# Side-chain swaps on a three-helix face: binder design notes for TsaE

The target is the bacterial tRNA threonylcarbamoyladenosine biosynthesis protein TsaE.

Target sequence: MKLAEKNMSTNWVSHSVADTHKLAGSIASYIRPGDVLALCGTLASGKTTFVQGLCKSLGVSAPVNSPTFTLINEYSGKFPIYHFDCYRLESEEELFSLGYEEYFYGEGVVLIEWADRIRSLLPDYSIALTFHHDFSQETSRKIILECQDARQELCDSLL

Starting binder: MPKAKNPDEAYLAIRKLAFKFGKAKKLEEAEEKEAEKAAEEIMKFESEEEMEKYVKEFFEKLQ

Structure prediction before any mutation:
Amino acid sequence: MKLAEKNMSTNWVSHSVADTHKLAGSIASYIRPGDVLALCGTLASGKTTFVQGLCKSLGVSAPVNSPTFTLINEYSGKFPIYHFDCYRLESEEELFSLGYEEYFYGEGVVLIEWADRIRSLLPDYSIALTFHHDFSQETSRKIILECQDARQELCDSLL
Amino acid sequence: MPKAKNPDEAYLAIRKLAFKFGKAKKLEEAEEKEAEKAAEEIMKFESEEEMEKYVKEFFEKLQ
Repeated sequence: MKLAEKNMSTNWVSHSVADTHKLAGSIASYIRPGDVLALCGTLASGKTTFVQGLCKSLGVSAPVNSPTFTLINEYSGKFPIYHFDCYRLESEEELFSLGYEEYFYGEGVVLIEWADRIRSLLPDYSIALTFHHDFSQETSRKIILECQDARQELCDSLL
Repeated sequence: MPKAKNPDEAYLAIRKLAFKFGKAKKLEEAEEKEAEKAAEEIMKFESEEEMEKYVKEFFEKLQ
């Protein structure tokens, strides 16, 4: 049962781009080749801001923008980074045609925005971040991280 | 008036107006798909005035 594999959870409240980048920097220290980060949440909930902060912390010097219309961007940092955005995805067949398995099960780091649209394709070991708007202030967001017990260090890094 | 270049910018405009008009609670209560649809619609506007009119109507429809 997949739901039992994500037993670790923590949350973080961000009030700014800088706060979200700080969260990303904390997580970046524990990212390994082969990791898959599933980023879920509605429009403008902080997913792309998090990706930008994470990529910066992982040594990417090129501009990082969401591939909302092109499905995938590739960056070079500490390791290869594959940035997917499933916002415009009409069917999983587009991912099959791309050969998504070589990315998801490969040696790079995979960052997937709108990952809830492809839940069935996500590896069991994927690290899930869910981004929520926080209506206490215009710039506030709530971010929930969930991972397997084996990745407890990710949750601990946010304490 | 520059128009929103992508759905995230459009949603941020809706959120900004929600706080400006005291409608943050209505936006919080809205279904995410309704807000996403509104963001896609306001990407079509060229002026802030048109966008504000649409967003005010959006919040009225949420009632």

Every structure and every outcome below is a prediction model's view of the interface, not a laboratory measurement.

## Y11→N with E36→T

In the starting binder, the first running best, Y11 on helix 1 packed on the target's L43, A44 and H133. E36 on helix 3 hydrogen-bonded to the target's T42 and packed on its L43 and W114. Bearing both swaps, the mutant was predicted to bind the target far less strongly, so the start remained the running best. The model found no dependable placement for either new side chain. A likely reason is that N11 is small and polar, with no ring to cover L43 and H133.

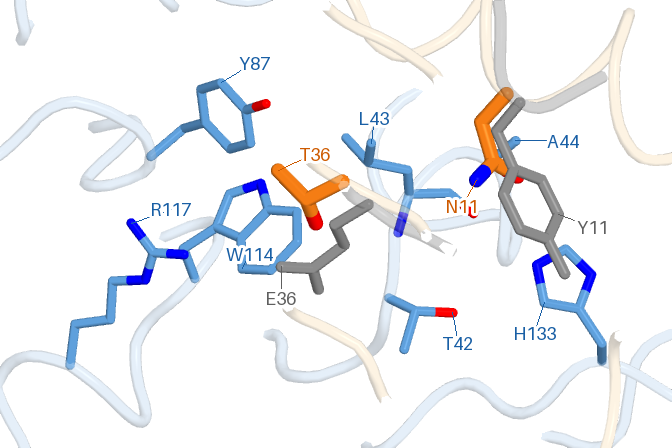
Close-up of Y11→N and E36→T near the target's L43, A44, W114 and H133, with old side chains in gray, new ones in orange and target residues in blue. Here and below, any dashes link polar atoms that lie close in one sampled model; the description keeps to bonds found in a majority of the models.

## D8→W with K16→Y

D8, on helix 1, used its side chain to hydrogen-bond to the backbone of the target's A44, and it also packed there. K16, two turns along, packed on the target's E138. The predicted binding call for this pair was a large loss, and the running best was kept. No trustworthy pose emerged. Tryptophan is much bulkier than aspartate and carries no charge, so it probably could not replace D8 beside A44.

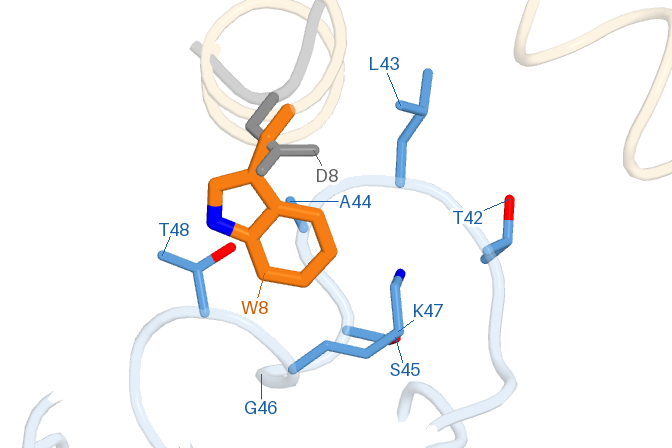
Close-up of D8→W, laid onto the earlier design's pose, near the target's L43, A44 and T48.

## P7→I with E28→Q

P7, near the start of helix 1, packed on the target's L43 and Y87. E28 on helix 2 packed on the target's F135. With these swaps made, the running best was predicted to be by far the better binder of the target, and it stayed in place. The mutant's contacts could not be read with any confidence. Q28 matches glutamate in size but lacks its charge, which may have mattered; the pair cannot be separated.

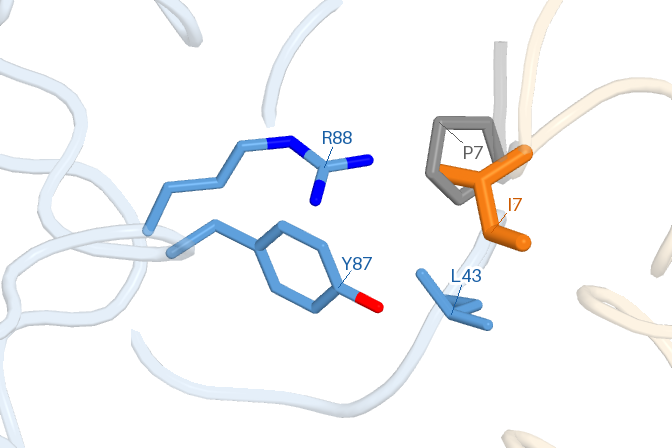
Close-up of P7→I near the target's L43, Y87 and R88.

## D8→T with E28→R

The same D8 contact with the target's A44 was altered again, this time to a smaller, uncharged residue. At position 28, the acid packing on the target's F135 became a base. Predicted change in binding: a large decrease. The running best carried on unchanged. Again the model gave no firm pose. Both swaps removed a negative charge, a plausible common cause, though neither was tested alone.

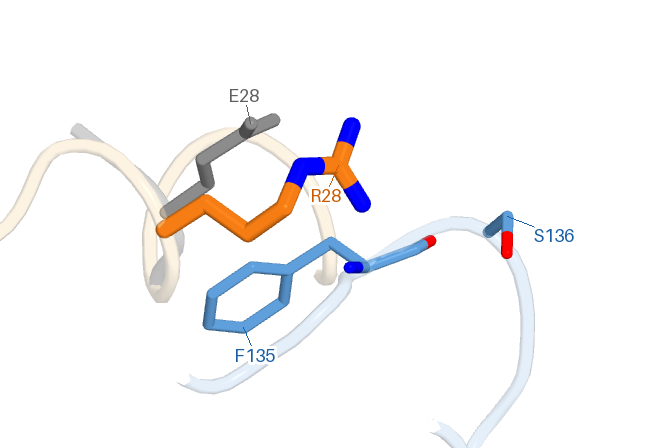
Close-up of E28→R, laid onto the earlier design's pose, near the target's F135 and S136.

## Y11→I, R15→Y, K16→P and E36→D

Three of these positions lie on helix 1. Y11 packed on the target's L43, A44 and H133, and K16 on its E138. R15 did the most: it hydrogen-bonded to H133 and to the backbone of D134, Q137, E138 and S140, and packed on H133, F135 and E138, all while sitting close to R141, a like charge. E36, on helix 3, bonded to the target's T42. Think of this set as a severe predicted downgrade to binding; the running best was retained. No pose could be relied on. Proline tends to break helices, so P16 may have disturbed helix 1 itself.

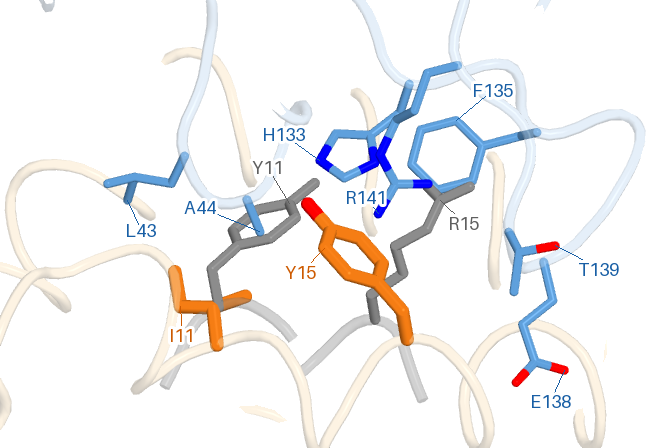
Close-up of R15→Y and Y11→I near the target's L43, H133, F135, E138 and R141.

## R15→H, E28→V, E32→L and E40→D

R15 again gave up its network around the target's H133 to S140. E28 had packed on the target's F135 and E32 on its T42, while E40 hydrogen-bonded to Y87 and formed a salt bridge with R88. Bearing these four swaps, the binder was predicted to hold the target much less strongly, and the running best did not change. The new contacts were left unresolved. With so many positions altered, no single cause stands out, but two acids were lost and a third was shortened.

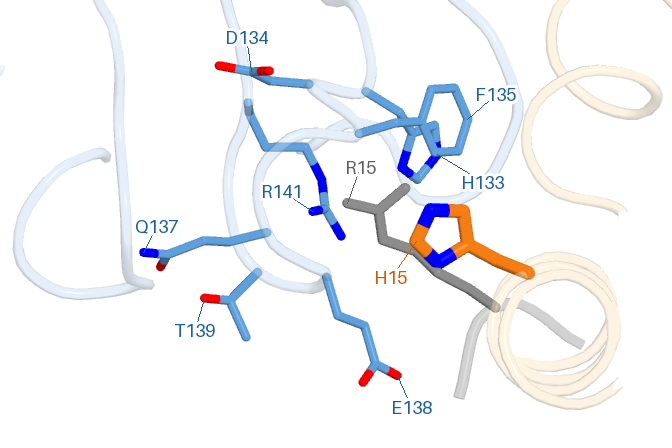
Close-up of R15→H near the target's H133, F135, Q137, E138 and R141.

## F19→Y with E28→D

F19, toward the end of helix 1, packed on the target's F135, Q137 and E138. E28 packed on the same F135 from helix 2. The predicted binding call was a large loss, and the running best held its place. The interface was not confidently modelled. Both changes are small: one added hydroxyl, one shortened acid. If the F135 contact is tightly fitted, even these might upset it.

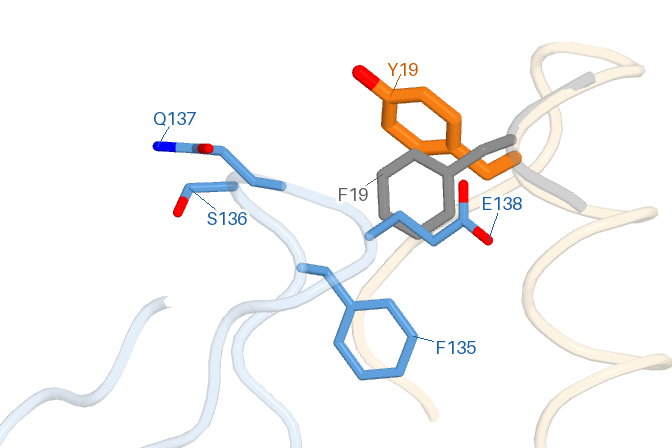
Close-up of F19→Y, laid onto the earlier design's pose, near the target's F135, Q137 and E138.

## L12→E, R15→I, A24→G and K33→D

L12 packed on the target's A44, and R15 held its many bonds along H133 to S140. A24 only grazed the target's F135, and K33 had no lasting contact. With this set in place, the running best was predicted to be the better binder, by a clear margin, and was kept. Here the pose was readable. E12 still packed on A44 and gained a salt bridge with the target's R141, but I15 kept only E138. G24 and D33 behaved like their predecessors, while D8 lost its packing on A44 and E36 its hydrogen bond to T42. The new salt bridge probably did not repay the packing lost at I15, notably on F135.

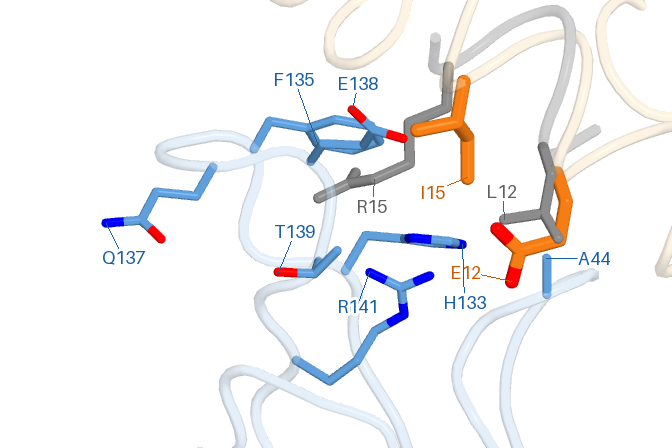
Close-up of R15→I and L12→E near the target's A44, H133, F135, E138 and R141.

## D8→P, L27→A, E32→F and E40→R

D8 bonded to the backbone of the target's A44, L27 packed on its F135, E32 packed on its T42, and E40 paired with its R88. Predicted change in binding: a large decrease, so the running best stayed. No reliable contacts could be assigned. R40 would set a positive charge near the target's positive R88, a likely source of repulsion, although three other swaps came with it.

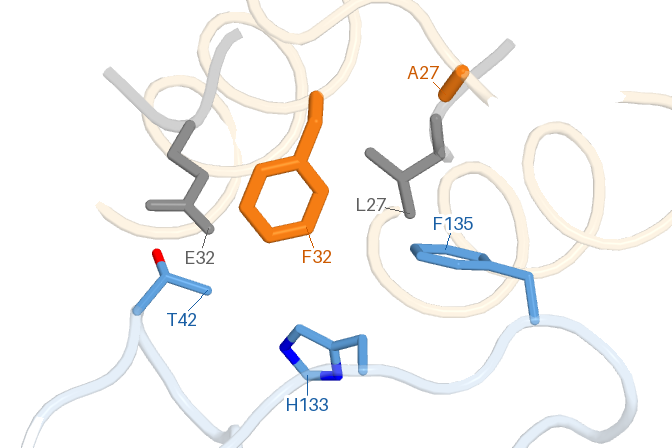
Close-up of E32→F and L27→A, laid onto the earlier design's pose, near the target's T42, H133 and F135.

## Y11→F with L12→E

Y11 packed on the target's L43, A44 and H133, and its neighbor L12 on A44. Think of this pair as a roughly neutral edit in predicted binding; the running best was not replaced. F11 kept all three contacts. E12 exchanged its packing on A44 for a salt bridge with the target's R141. Elsewhere, E36 gained a salt bridge with R117 and R15 packed on R141, but D8 lost its packing on A44 and came near E113, a like charge, while R15 lost H133 and K16 lost E138. New charge pairing may have offset the lost packing.

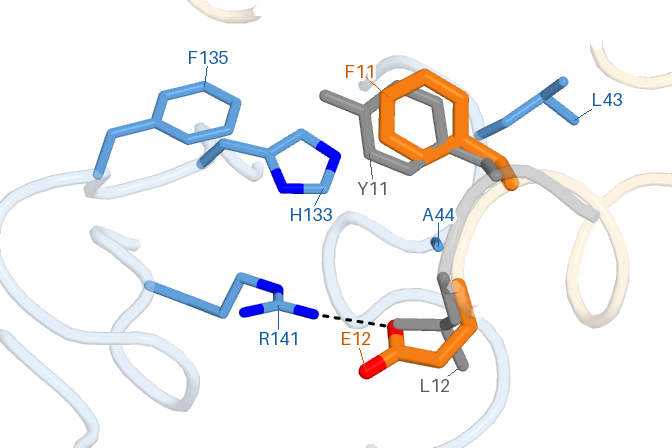
Close-up of Y11→F and L12→E near the target's L43, A44, H133 and R141.

## D8→E with F19→N

D8 bonded to the backbone of the target's A44; F19 packed on its F135, Q137 and E138. Bearing these swaps, the mutant was predicted to bind far less strongly, and the running best remained. The model could not settle the mutant's position. N19 lacks the aromatic ring that had met F135, which probably hurt. E8 kept the charge of D8 but was longer, so its share is unclear.

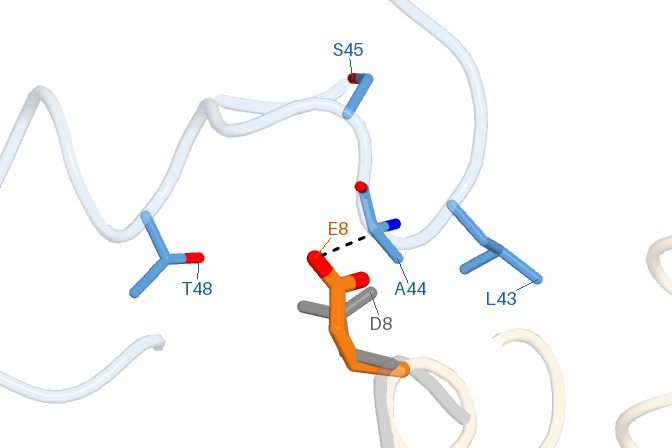
Close-up of D8→E near the target's L43, A44, S45 and T48.

## R15→N with E36→D

R15 contributed its hydrogen bonds and packing around the target's H133 to S140, and E36 its contacts with T42, L43 and W114. The predicted binding call was a large loss; the running best was untouched. Neither new residue had a dependable pose. Both are shorter than those they replaced, so lost reach is a fair guess.

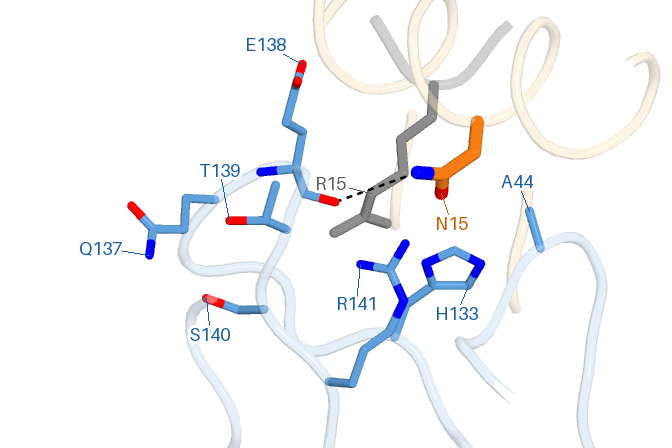
Close-up of R15→N near the target's H133, Q137, E138, S140 and R141.

## R15→K, F19→I, E36→D and E40→R

R15 and F19 shared the target's F135 and E138, E36 reached T42, and E40 paired with R88. With all four swapped, the running best was predicted to be by far the better binder, and it stayed. No contacts could be trusted. K15 preserved the positive charge, so charge alone did not rescue this mutant; R40 again placed like charges together near R88, a probable handicap.

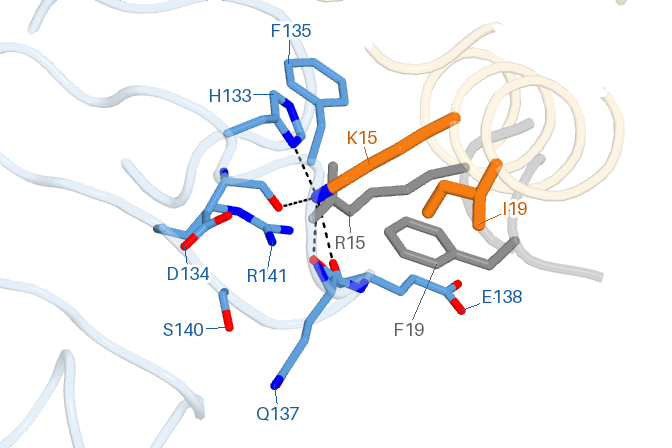
Close-up of R15→K and F19→I near the target's H133, F135, Q137, E138 and R141.

## A4→F with K16→A

A4, in the loop before helix 1, had no steady contact with the target. K16 packed on the target's E138. Predicted change in binding: an increase. This mutant became the running best, carrying F4 and A16 forward. F4 also made no steady contact, and A16 only skimmed E138. The contacts therefore do not explain the gain, and the two swaps cannot be told apart.

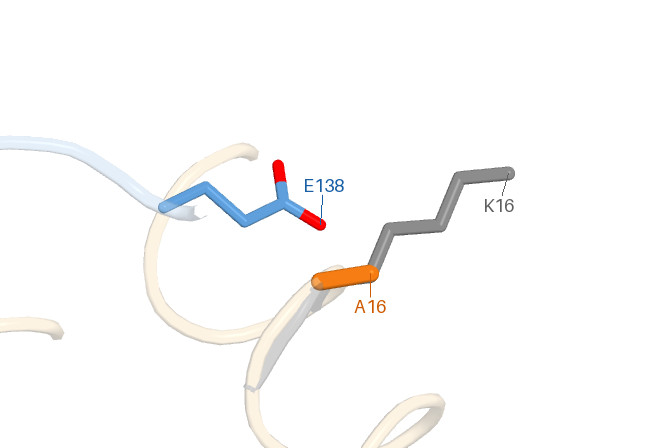
Close-up of K16→A near the target's E138.

## R15→L with A16→S

R15 still held its network along the target's H133 to S140, close to the like-charged R141. A16 lay at the edge of E138. Think of this pair as a predicted upgrade to binding; it became the running best, now with L15 and S16. L15 gave up the hydrogen bonds but kept its packing on F135 and E138, and S16 stayed marginal. E36 gained a salt bridge with the target's R117 while losing its bond to T42, and E40 lost packing on Y87. Relief from the like charge at R141, with F135 still covered, may account for the gain.

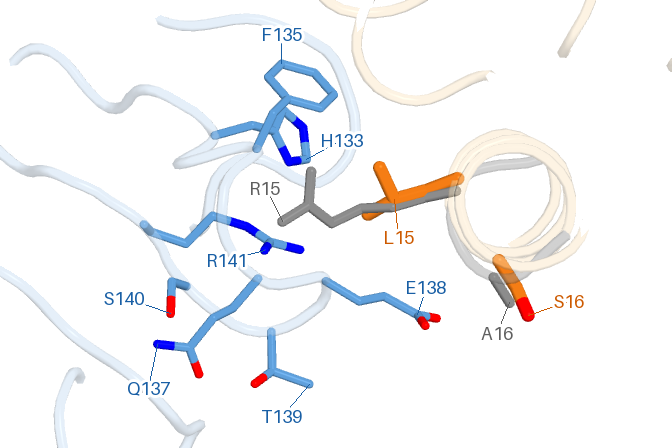
Close-up of R15→L and A16→S near the target's H133, F135, E138 and R141.

## E28→D with E36→L

E28 packed on the target's F135. E36 now packed on L43 and W114 and formed a salt bridge with R117. Bearing these swaps, the binder was predicted to grip the target much less strongly, so the running best was kept. No firm pose was found. L36 has no charge to pair with R117, the likeliest fault, though D28 came along too.

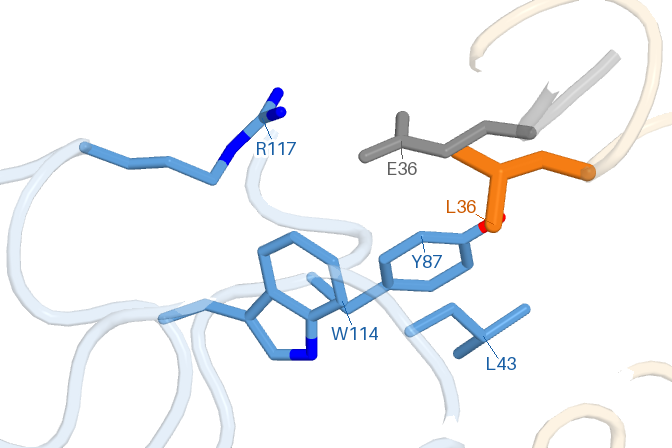
Close-up of E36→L near the target's L43, Y87, W114 and R117.

## N6→T, S16→A, I42→L and M51→R

N6 in the first loop, I42 on helix 3 and M51 on helix 4 had no steady contact with the target; S16 only brushed its E138. The predicted binding call was a gain, and all four swaps entered the running best. The new residues touched the target no more than the old ones had, so the contacts leave this result unexplained.

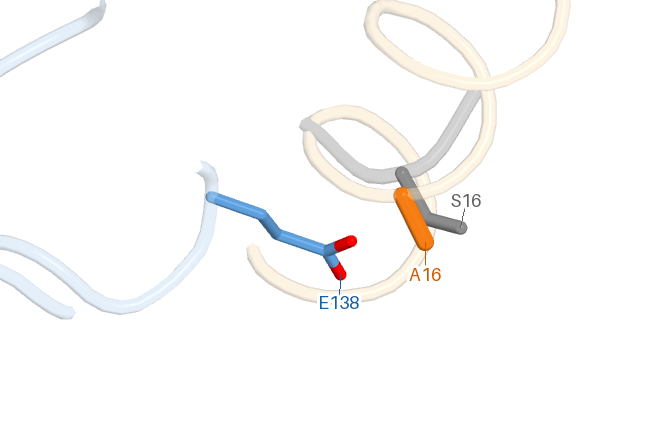
Close-up of S16→A near the target's E138.

## The final design

The last running best was the best overall, predicted to bind far more strongly than the start. It differs by A4→F, N6→T, R15→L, K16→A, I42→L and M51→R.

Final binder: MPKFKTPDEAYLAILALAFKFGKAKKLEEAEEKEAEKAAEELMKFESEEEREKYVKEFFEKLQ

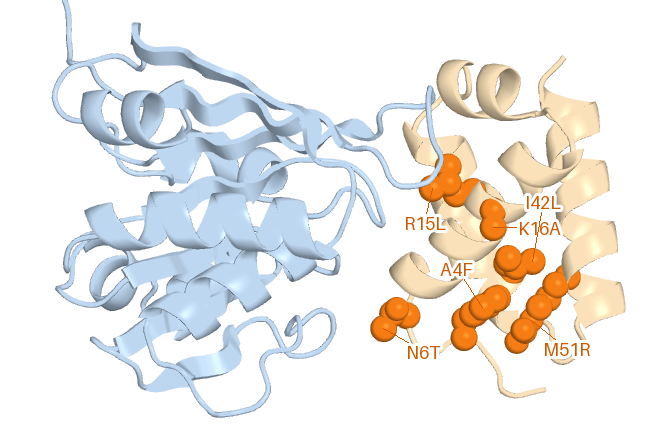
The whole final complex, with the target in pale blue, the binder in pale orange and the side chains that differ from the start as orange spheres.

## What this target wants from a binder

The predictions favor a helix 1 that lays a mostly nonpolar stripe across the target, with one acid near its start. That acid is D8, beside the target's A44: W, T, P and even E there all came with large predicted losses, though never alone. Position 11 wants an aromatic ring over L43, A44 and H133. F served about as well as Y alongside L12→E, while N and I appeared only in much weaker mutants.

Position 15 favors leucine, which packs on F135 and E138 without a charge near R141. Its gain came together with A16→S, and I, Y, H, N and K all sat in weaker mutants. Position 16 seems to prefer something small: A and S both appeared in improved designs, Y and P in failed ones. F19 is best left alone, since Y, N and I all accompanied large losses.

On helices 2 and 3, L27 and E28 meet F135, and E32 meets T42; every mutant altered there was predicted to be much weaker, always with other swaps present. E36 and E40 face the target's basic R117 and R88 and should stay glutamate. Shortening them to aspartate, removing the charge at 36 or reversing it at 40 never paid off.

The things to avoid, then, are positive charge near R88, lost aromatic packing at 11 and 19, and proline within helix 1. Changes away from the interface can still help, as the final design suggests, but its contacts do not say why.